# Designing a nanobody against a nuclear transport factor 2 family protein

A methionine projects from a helix in the middle of this binding site, with hydrophobic residues and glycines nearby. It belongs to the target, a nuclear transport factor 2 family protein from Deinococci. The binder is a nanobody of 122 residues that meets it through the CDR2 and CDR3 loops. Every structure and binding outcome here comes from computation, not experiment.

Target sequence: MTNFEIIQAIYQRFGQGDIPGVIALLDPNIDWVWYGPEAIPWAGMHKGTDAMMKFFMAIGQNVSVEAYEPREFLPGENGIVTVLGWQRVRVNATGKAWETNWAHIWTIKNGLITRAREYYDTVPVLEAFQG

Starting nanobody: EVQLQASGGGLVQAGGSLRLSCAASGSTISDLVFAWYRQSPGKERELVAKSFITYKSAADSVKGRFTISNDAAKNTVDLQMNSLKPEDTAVYYCNAGNLQDFFFGRPGNDVWGQGTQVTVSS

Predicted complex (target, then binder):
């Protein structure tokens, strides 16, 4: 698979709820960061595939993804792919939803994702959690 | 459609053990997210243990005493309860949802099994 195909695959597999398929695209020592405050249950640093299971579980438990749209795939140098997208997500406990544009920066080496960085406007996310 | 059947409840003395089993039909357990809950009289249901693919966890109140495990051959998710205390007395419920609904479904798309009574005597 090319780097571009790997990044297309991770979005497709996540959209199907295929978390084992997502994990199979990751280096065992994956360095994954979701930038945001600790009040967001899945925010912060996640290293390795065991941490990634906790990351995905925290998401599924707390929110429901209503729309998830990777929009622009921007291949770069040195195995980096940037993706710009949009999502609508609802907090289960409060019933409130947020919509946000996002940026994901992926690093691929030897056919596996080794690093991920997720960037969001976290203010609407926090507001949806507060009710 | 997924259906759940919980079994294994009963009366046990404090310090004893029980094994609850949740049999799933209509889907394989590898496609499901599982939880065990319990409800004591006059209290809300509380989470006891979770099973998410290879990830397993237990609530702080039962950590070290209760273990959740999957049996793919029997298509069951089991709760091994050791060192039981009178405060563990409750109706125990299993709950499951499919992986896609876990992320993209509405809240409440999961299904519940019938409860099984666990009573721990002193």
């Amino acid at each position: 698979m090319t780097n571009f195909e790997i990044i297309q695959a991770i979005y497709q597999r996540f959209g199907q709820g295929d978390i084992p398929g997502v994990i199979a695209l990751l280096d065992p020592n994956i360095d994954w960061v979701w930038y945001g405050p600790e009040a967001i249950p899945w925010a912060g640093m996640h290293k390795g595939t065991d941490a990634m299971m906790k990351f995905f579980m925290a998401i599924g438990q707390n929110v429901s993804v209503e729309a998830y749209e990777p929009r622009e795939f921007l291949p770069g140098e040195n195995g980096i792919v940037t993706v710009l997208g949009w999502q609508r997500v609802r907090v289960n406990a409060t019933g409130k939803a947020w919509e946000t544009n996002w940026a994901h920066i992926w690093t691929i080496k030897n056919g596996l994702i080794t690093r991920a960085r997720e960037y969001y406007d976290t203010v609407p996310v926090l507001e949806a959690f507060q009710g | 459609e997924v259906q759940l059947q919980a079994s294994g409840g009963g009366l046990v003395q404090a310090g004893g053990s029980l094994r609850l089993s949740c049999a799933a039909s209509g889907s394989t357990i590898s496609d499901l997210v599982f939880a065990w809950y319990r409800q004591s009289p006059g209290k809300e249901r509380e989470l006891v243990a979770k099973s998410f693919i290879t990830y397993k966890s237990a609530a702080d109140s039962v950590k070290g005493r209760f273990t959740i495990s999957n049996d793919a051959a029997k298509n069951t998710v089991d709760l091994q309860m050791n060192s039981l205390k009178p405060e563990d007395t409750a109706v125990y419920y299993c709950n499951a949802g499919n992986l896609q609904d876990f992320f993209f479904g509405r809240p409440g798309n999961d299904v519940w099994g019938q409860g099984t009574q666990v009573t721990v005597s002193s």

Numbering runs sequentially along each chain, not by an antibody scheme. Each round edits the incumbent, the best nanobody so far.

## Round 1

What happens when the binder's Ser57, in CDR2, changes to Glu?

Predicted affinity rises, and Glu57 is carried forward. Serine has no steady contact, whereas the longer glutamate just reaches target Lys54. Attraction between their opposite charges may explain the gain, although the contact is faint.

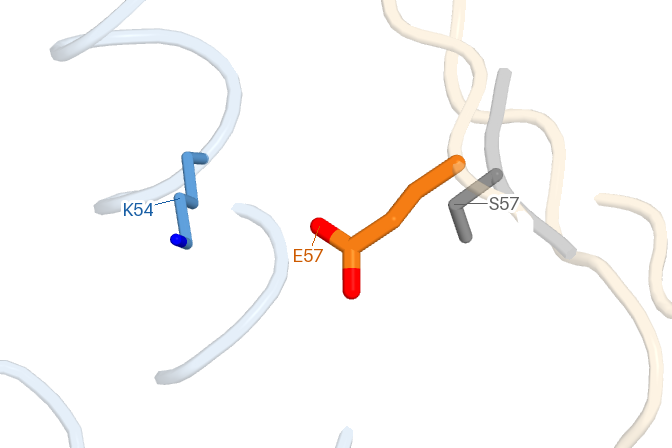
Ser57 to Glu beside target Lys54, with the old side chain gray, the new one orange and target residues blue. These views use one predicted model apiece and draw its polar contacts as dashes; some don't hold up in repeat predictions, and the text doesn't count them.

## Round 2

How does the binder fare with Ile53 to Pro in CDR2, plus Phe102 to Tyr and Phe104 to Leu in CDR3?

Predicted affinity falls sharply, and no reliable binding pose emerges. In the incumbent, Ile53 lies against target Ile19, Pro20 and Met53; Phe102 covers target Met57, Gly60 and Gln61; and Phe104 meets target Phe14, Gly15 and Val65. Proline constrains the backbone, tyrosine adds a hydroxyl and leucine removes a flat ring. Any of these could be responsible.

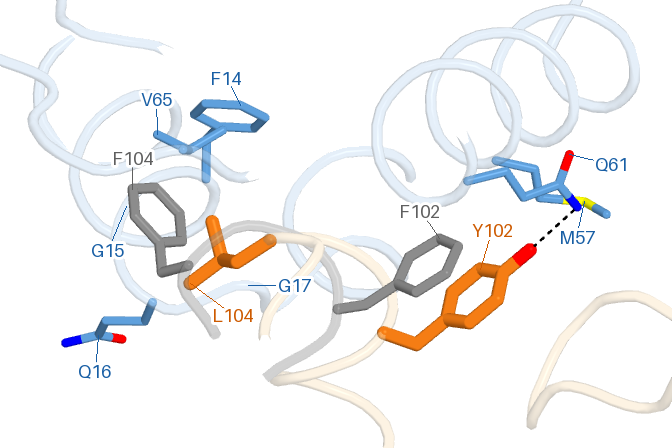
Phe104 to Leu and Phe102 to Tyr near target Phe14, Gly15, Met57 and Gln61.

## Round 3

What follows from Lys50 to Gln and Phe52 to Asp in CDR2, with Leu99 to Tyr in CDR3?

The complex becomes uncertain, with a steep fall in predicted affinity. The incumbent's Lys50 rests on target Met57 and hydrogen-bonds to Gln61, while Leu99 only grazes target Gly17 and Pro20. Phe52 sits among target Ile19, Met53, Phe56 and Met57. Putting a charged aspartate into that oily patch is the likeliest cause, though this round cannot separate the edits.

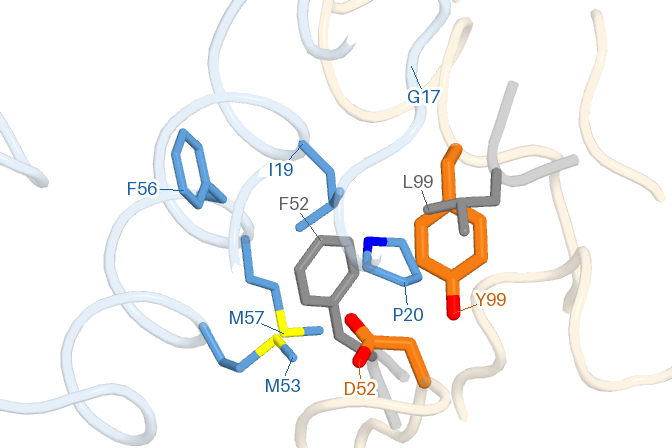
Phe52 to Asp and Leu99 to Tyr, overlaid on the incumbent's pose, near target Ile19, Pro20, Phe56 and Met57.

## Round 4

Where do Ser51 to Thr and Thr54 to Ile, both in CDR2, leave the design?

They bring a large fall in predicted affinity and no dependable pose. The contacts do not explain it: Ser51 has no steady partner, and Thr54 merely brushes target Met53. The bulkier side chains might disturb the loop's shape.

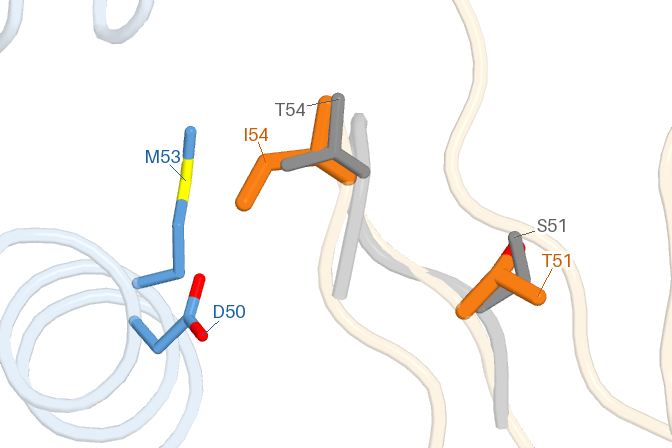
Thr54 to Ile and Ser51 to Thr, overlaid on the incumbent's pose, near target Asp50 and Met53.

## Round 5

What is the combined effect of Ile53 to Leu in CDR2, and Leu99 to Arg and Arg106 to Lys in CDR3?

Predicted affinity falls. Leu53 keeps target Pro20 but loses Ile19 and Met53. Arg99 only skims target Gly17 and Asp18, and Lys106 gains a faint touch on target Ser64. Elsewhere, the binder's Phe52 leaves target Phe56, and its Phe103 leaves target Phe14 and Ile59. The hydrophobic center appears to loosen, but no single edit can be blamed.

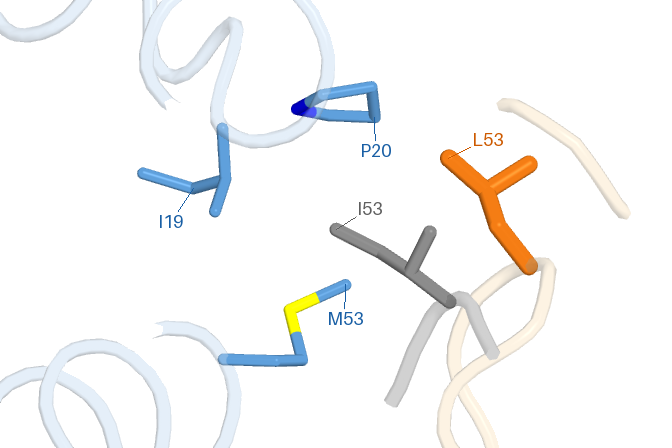
Ile53 to Leu beside target Ile19, Pro20 and Met53.

## Round 6

What does Phe52 to Glu, in CDR2, do on its own?

Predicted affinity falls a long way, leaving no convincing pose. The ring that nestles among target Ile19, Met53, Phe56 and Met57 gives way to a carboxylate. Burying that charge would mean stripping away water without supplying a partner, which supports the suspicion about aspartate in round 3.

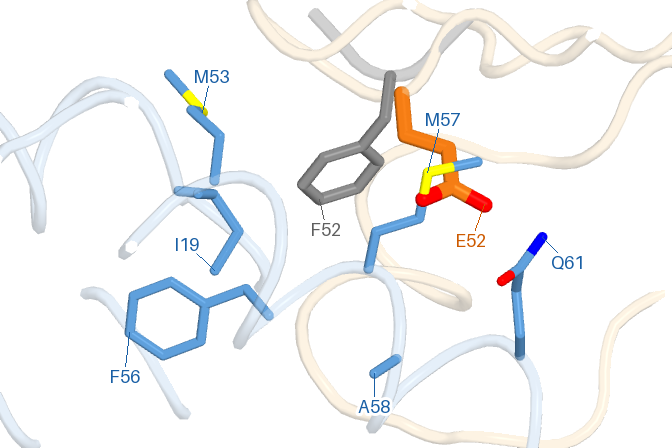
Phe52 to Glu, overlaid on the incumbent's pose, among target Ile19, Met53, Phe56 and Met57.

## Round 7

How do Asn98 to Thr and Gln100 to Arg, both in CDR3, affect binding?

Together they raise predicted affinity, and both join the incumbent. Position 98 has no steady target contact before or after. Gln100 only brushes target Gln16 and Gly17, whereas the longer Arg100 lies against Gln16. That firmer contact may help, but so might an effect of threonine on the loop.

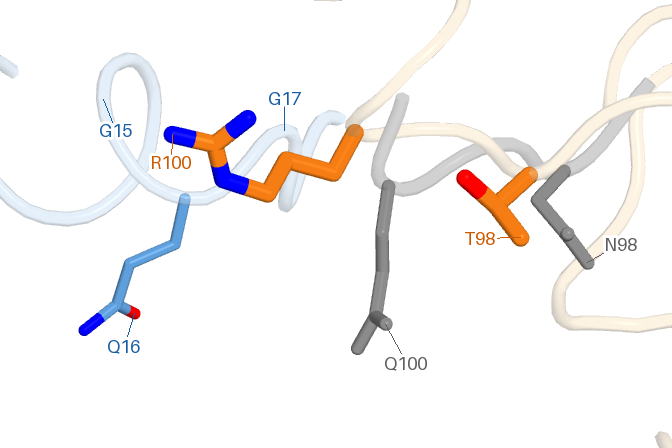
Gln100 to Arg and Asn98 to Thr near target Gly15, Gln16 and Gly17.

## Round 8

What comes of changing Phe103 to Leu in CDR3?

The result is a fall in predicted affinity. Leucine keeps target Ile19, Ile59 and Gly60, along with the backbone hydrogen bond to Val65, but loses Phe14 and Phe56. It seems too small to fill this aromatic pocket.

The rest of the binder shifts too. Val33 gains target Met57, and Thr54 gains target Met53 and a hydrogen bond to Asp50. Meanwhile Lys50, Phe52 and Ile53 lose target Met57, Phe56 and Ile19, respectively.

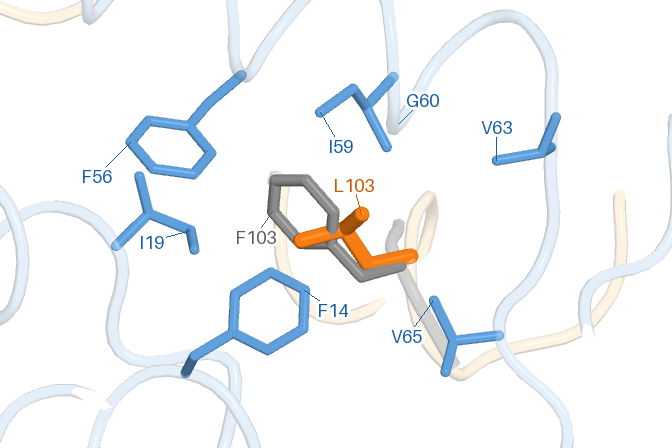
Phe103 to Leu among target Phe14, Ile19, Phe56 and Ile59.

## Round 9

And if Phe103 to Leu comes with Ala58 to Tyr in CDR2?

Predicted affinity falls heavily, and the binder has no trustworthy placement. Leucine again removes the ring from the pocket at target Phe14 and Phe56. Since that edit alone does less damage, Tyr58 probably adds to the loss. Ala58 has no steady target contact, so the contacts do not show how.

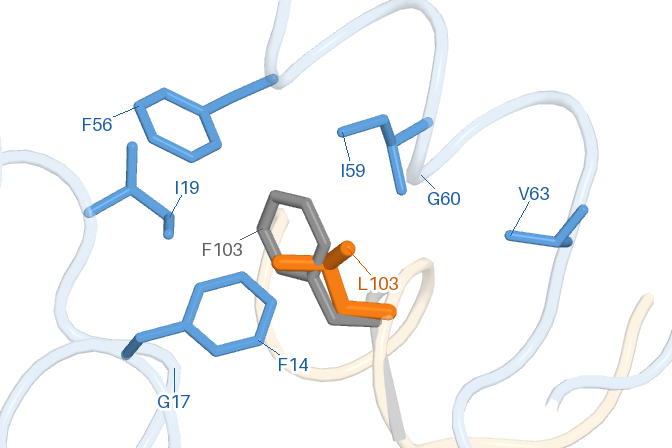
Phe103 to Leu near target Phe14, Phe56, Ile59 and Gly60.

## Round 10

What results from Phe52 to Leu in CDR2, with Gly97 to Ile and Leu99 to Ile in CDR3?

Predicted affinity rises, so all three edits stay. Leu52 gives up target Ile19 but holds Met53, Phe56 and Met57, suggesting that this position needs hydrophobicity more than a ring. Ile99 lightly touches target Gly17 and Ile19, where leucine brushes Gly17 and Pro20. Position 97 remains without a steady contact, and Arg100 loses its hold on target Gln16. These contacts do not explain the gain; Ile97 might stiffen the loop.

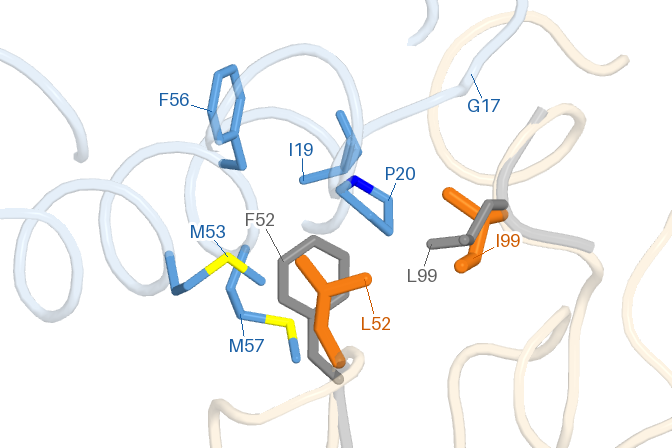
Phe52 to Leu and Leu99 to Ile near target Gly17, Ile19, Met53 and Phe56.

## Round 11

How does the design respond to Tyr55 to Arg in CDR2?

A severe fall in predicted affinity follows, with no settled pose. Tyrosine spreads its ring over target Met53, Lys54 and Met57. Arginine probably covers the methionines less well, and it would bring a positive charge close to the lysine.

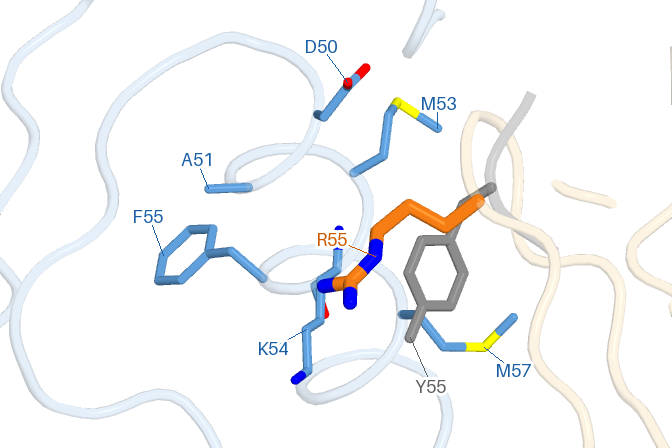
Tyr55 to Arg, overlaid on the incumbent's pose, near target Met53, Lys54 and Met57.

## Round 12

What difference does Pro107 to Arg make in CDR3?

Predicted affinity holds about level, and the incumbent keeps proline. Pro107 has no steady contact in this incumbent, while arginine lies against target Asn92 and hydrogen-bonds to its backbone. A bond at the rim competes with water, and losing proline's rigidity may offset any benefit.

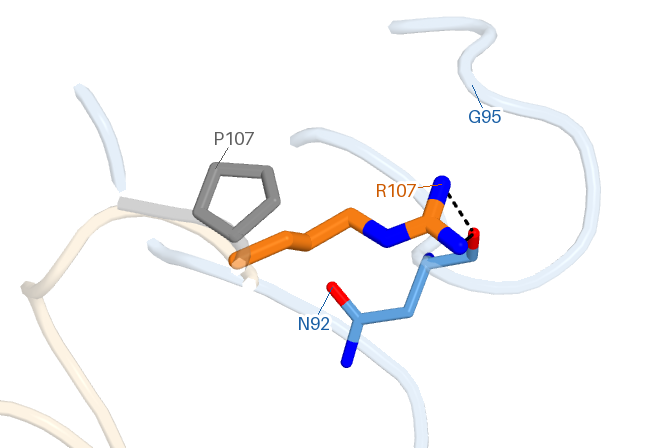
Pro107 to Arg beside target Asn92 and Gly95.

## Round 13

What happens with Ser51 to Ile in CDR2, plus Ile99 to Val and Phe104 to Leu in CDR3?

The pose becomes unreliable as predicted affinity falls steeply. The incumbent's Ser51 just touches target Met57, and Ile99 grazes target Gly17 and Ile19. Phe104 makes fuller contact, with target Phe14, Gly15 and Val65. Losing its ring is a plausible cause, as in round 2, but so is a branched side chain at 51, as in round 4.

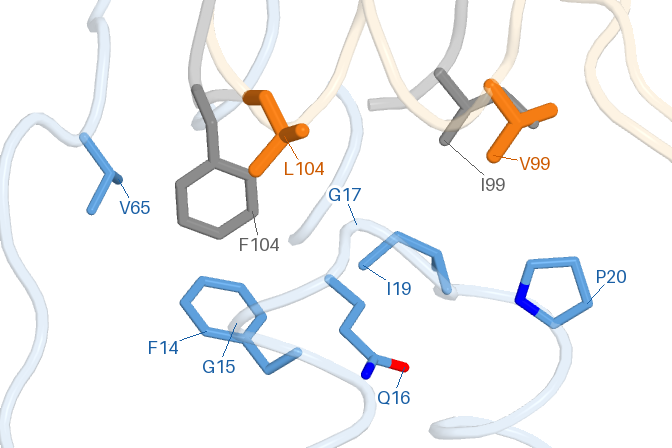
Phe104 to Leu and Ile99 to Val near target Phe14, Gly15, Gly17 and Val65.

## Round 14

What is the effect of Phe102 to Ile, in CDR3, alone?

Predicted affinity falls far below the incumbent's, without a credible pose. Phenylalanine lies across target Met57, Gly60 and Gln61. Glycine leaves a flat stretch of helix that a ring can cover, and the shorter, branched isoleucine probably cannot match that shape.

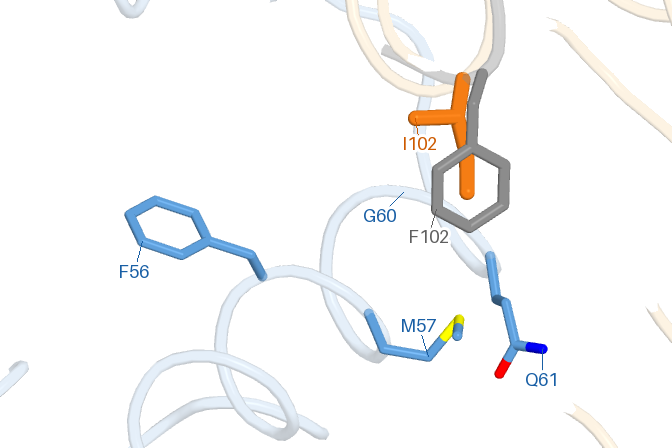
Phe102 to Ile beside target Met57, Gly60 and Gln61.

## Round 15

How do Ile53 to Asn in CDR2, and Phe102 to Leu and Phe103 to Tyr in CDR3, work out together?

There is a deep fall in predicted affinity, and no clear pose. Asparagine brings a polar group to target Ile19, Pro20 and Met53. Leucine removes the ring over target Gly60, and tyrosine adds a hydroxyl to the oily pocket at target Phe14 and Phe56. Each could hurt, and their shares are unknown.

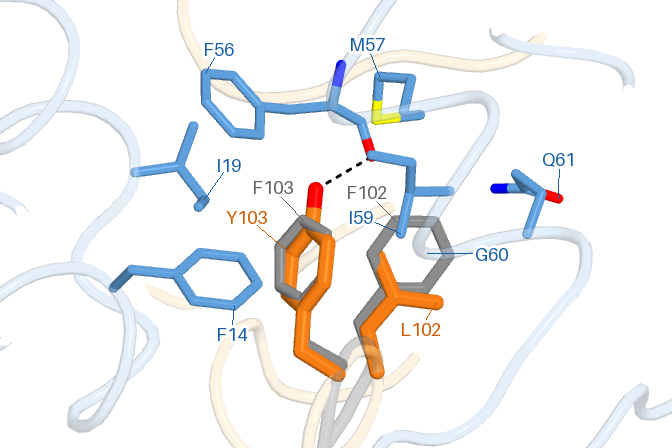
Phe103 to Tyr and Phe102 to Leu near target Phe14, Phe56, Met57 and Gly60.

## Round 16

What do Ile53 to Leu in CDR2 and Asp110 to Ala in CDR3 bring?

Predicted affinity rises, and both edits are kept. Unlike in round 5, Leu53 retains target Ile19, Pro20 and Met53, so its fit seems to depend on the accompanying residues. Position 110 has no steady contact either way, but the binder's Pro107 now rests on target Asn92. Removing the charge may let CDR3 settle differently, though neither edit is tested alone.

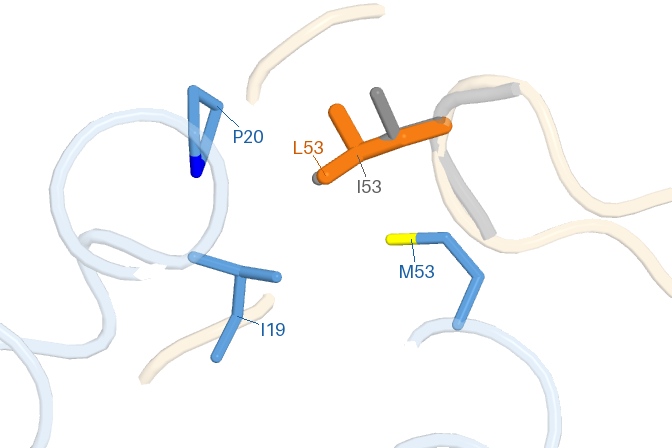
Ile53 to Leu against target Ile19, Pro20 and Met53.

## The resulting design

The round 16 nanobody is the best overall, with a confidently modelled interface and predicted affinity far above the start. It carries Leu52, Leu53, Glu57, Ile97, Thr98, Ile99, Arg100 and Ala110.

Final nanobody: EVQLQASGGGLVQAGGSLRLSCAASGSTISDLVFAWYRQSPGKERELVAKSLLTYKEAADSVKGRFTISNDAAKNTVDLQMNSLKPEDTAVYYCNAITIRDFFFGRPGNAVWGQGTQVTVSS

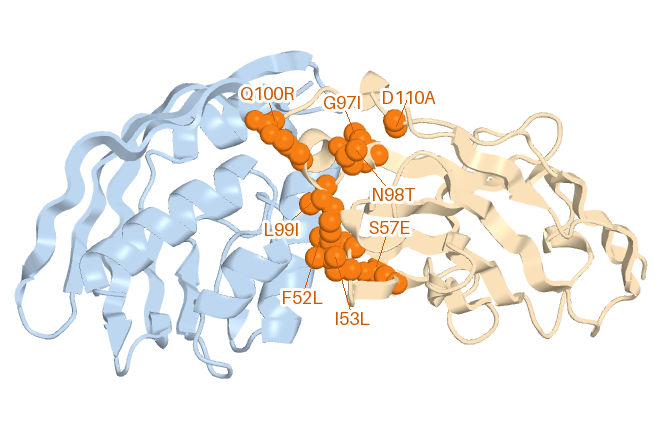
The final complex, with the target pale blue, the binder pale orange and side chains that differ from the start as orange spheres.

## What this target wants

The predictions favor a hydrophobic center with a row of CDR3 rings: Phe102 over target Gly60, Phe103 between target Phe14 and Phe56, and Phe104 against target Gly15 and Val65. Single edits support the first two, while Phe104 changes only in combinations. Backbone hydrogen bonds from the binder's Phe103 and Gly105 to target Val65 and Ser64 accompany this row.

In CDR2, they favor nonpolar side chains such as leucine at 52 and 53, and tyrosine at 55, covering the patch around target Met53 and Met57. Lys50 keeps its hydrogen bond to target Gln61, and glutamate suits position 57, near target Lys54.

The predictions disfavor an acid at binder position 52, arginine at 55 and aliphatic replacements at 102 or 103. Extra bulk at 51, 54 or 58 is suspect, though seen only alongside other edits. An added hydrogen bond at the rim need not raise predicted affinity.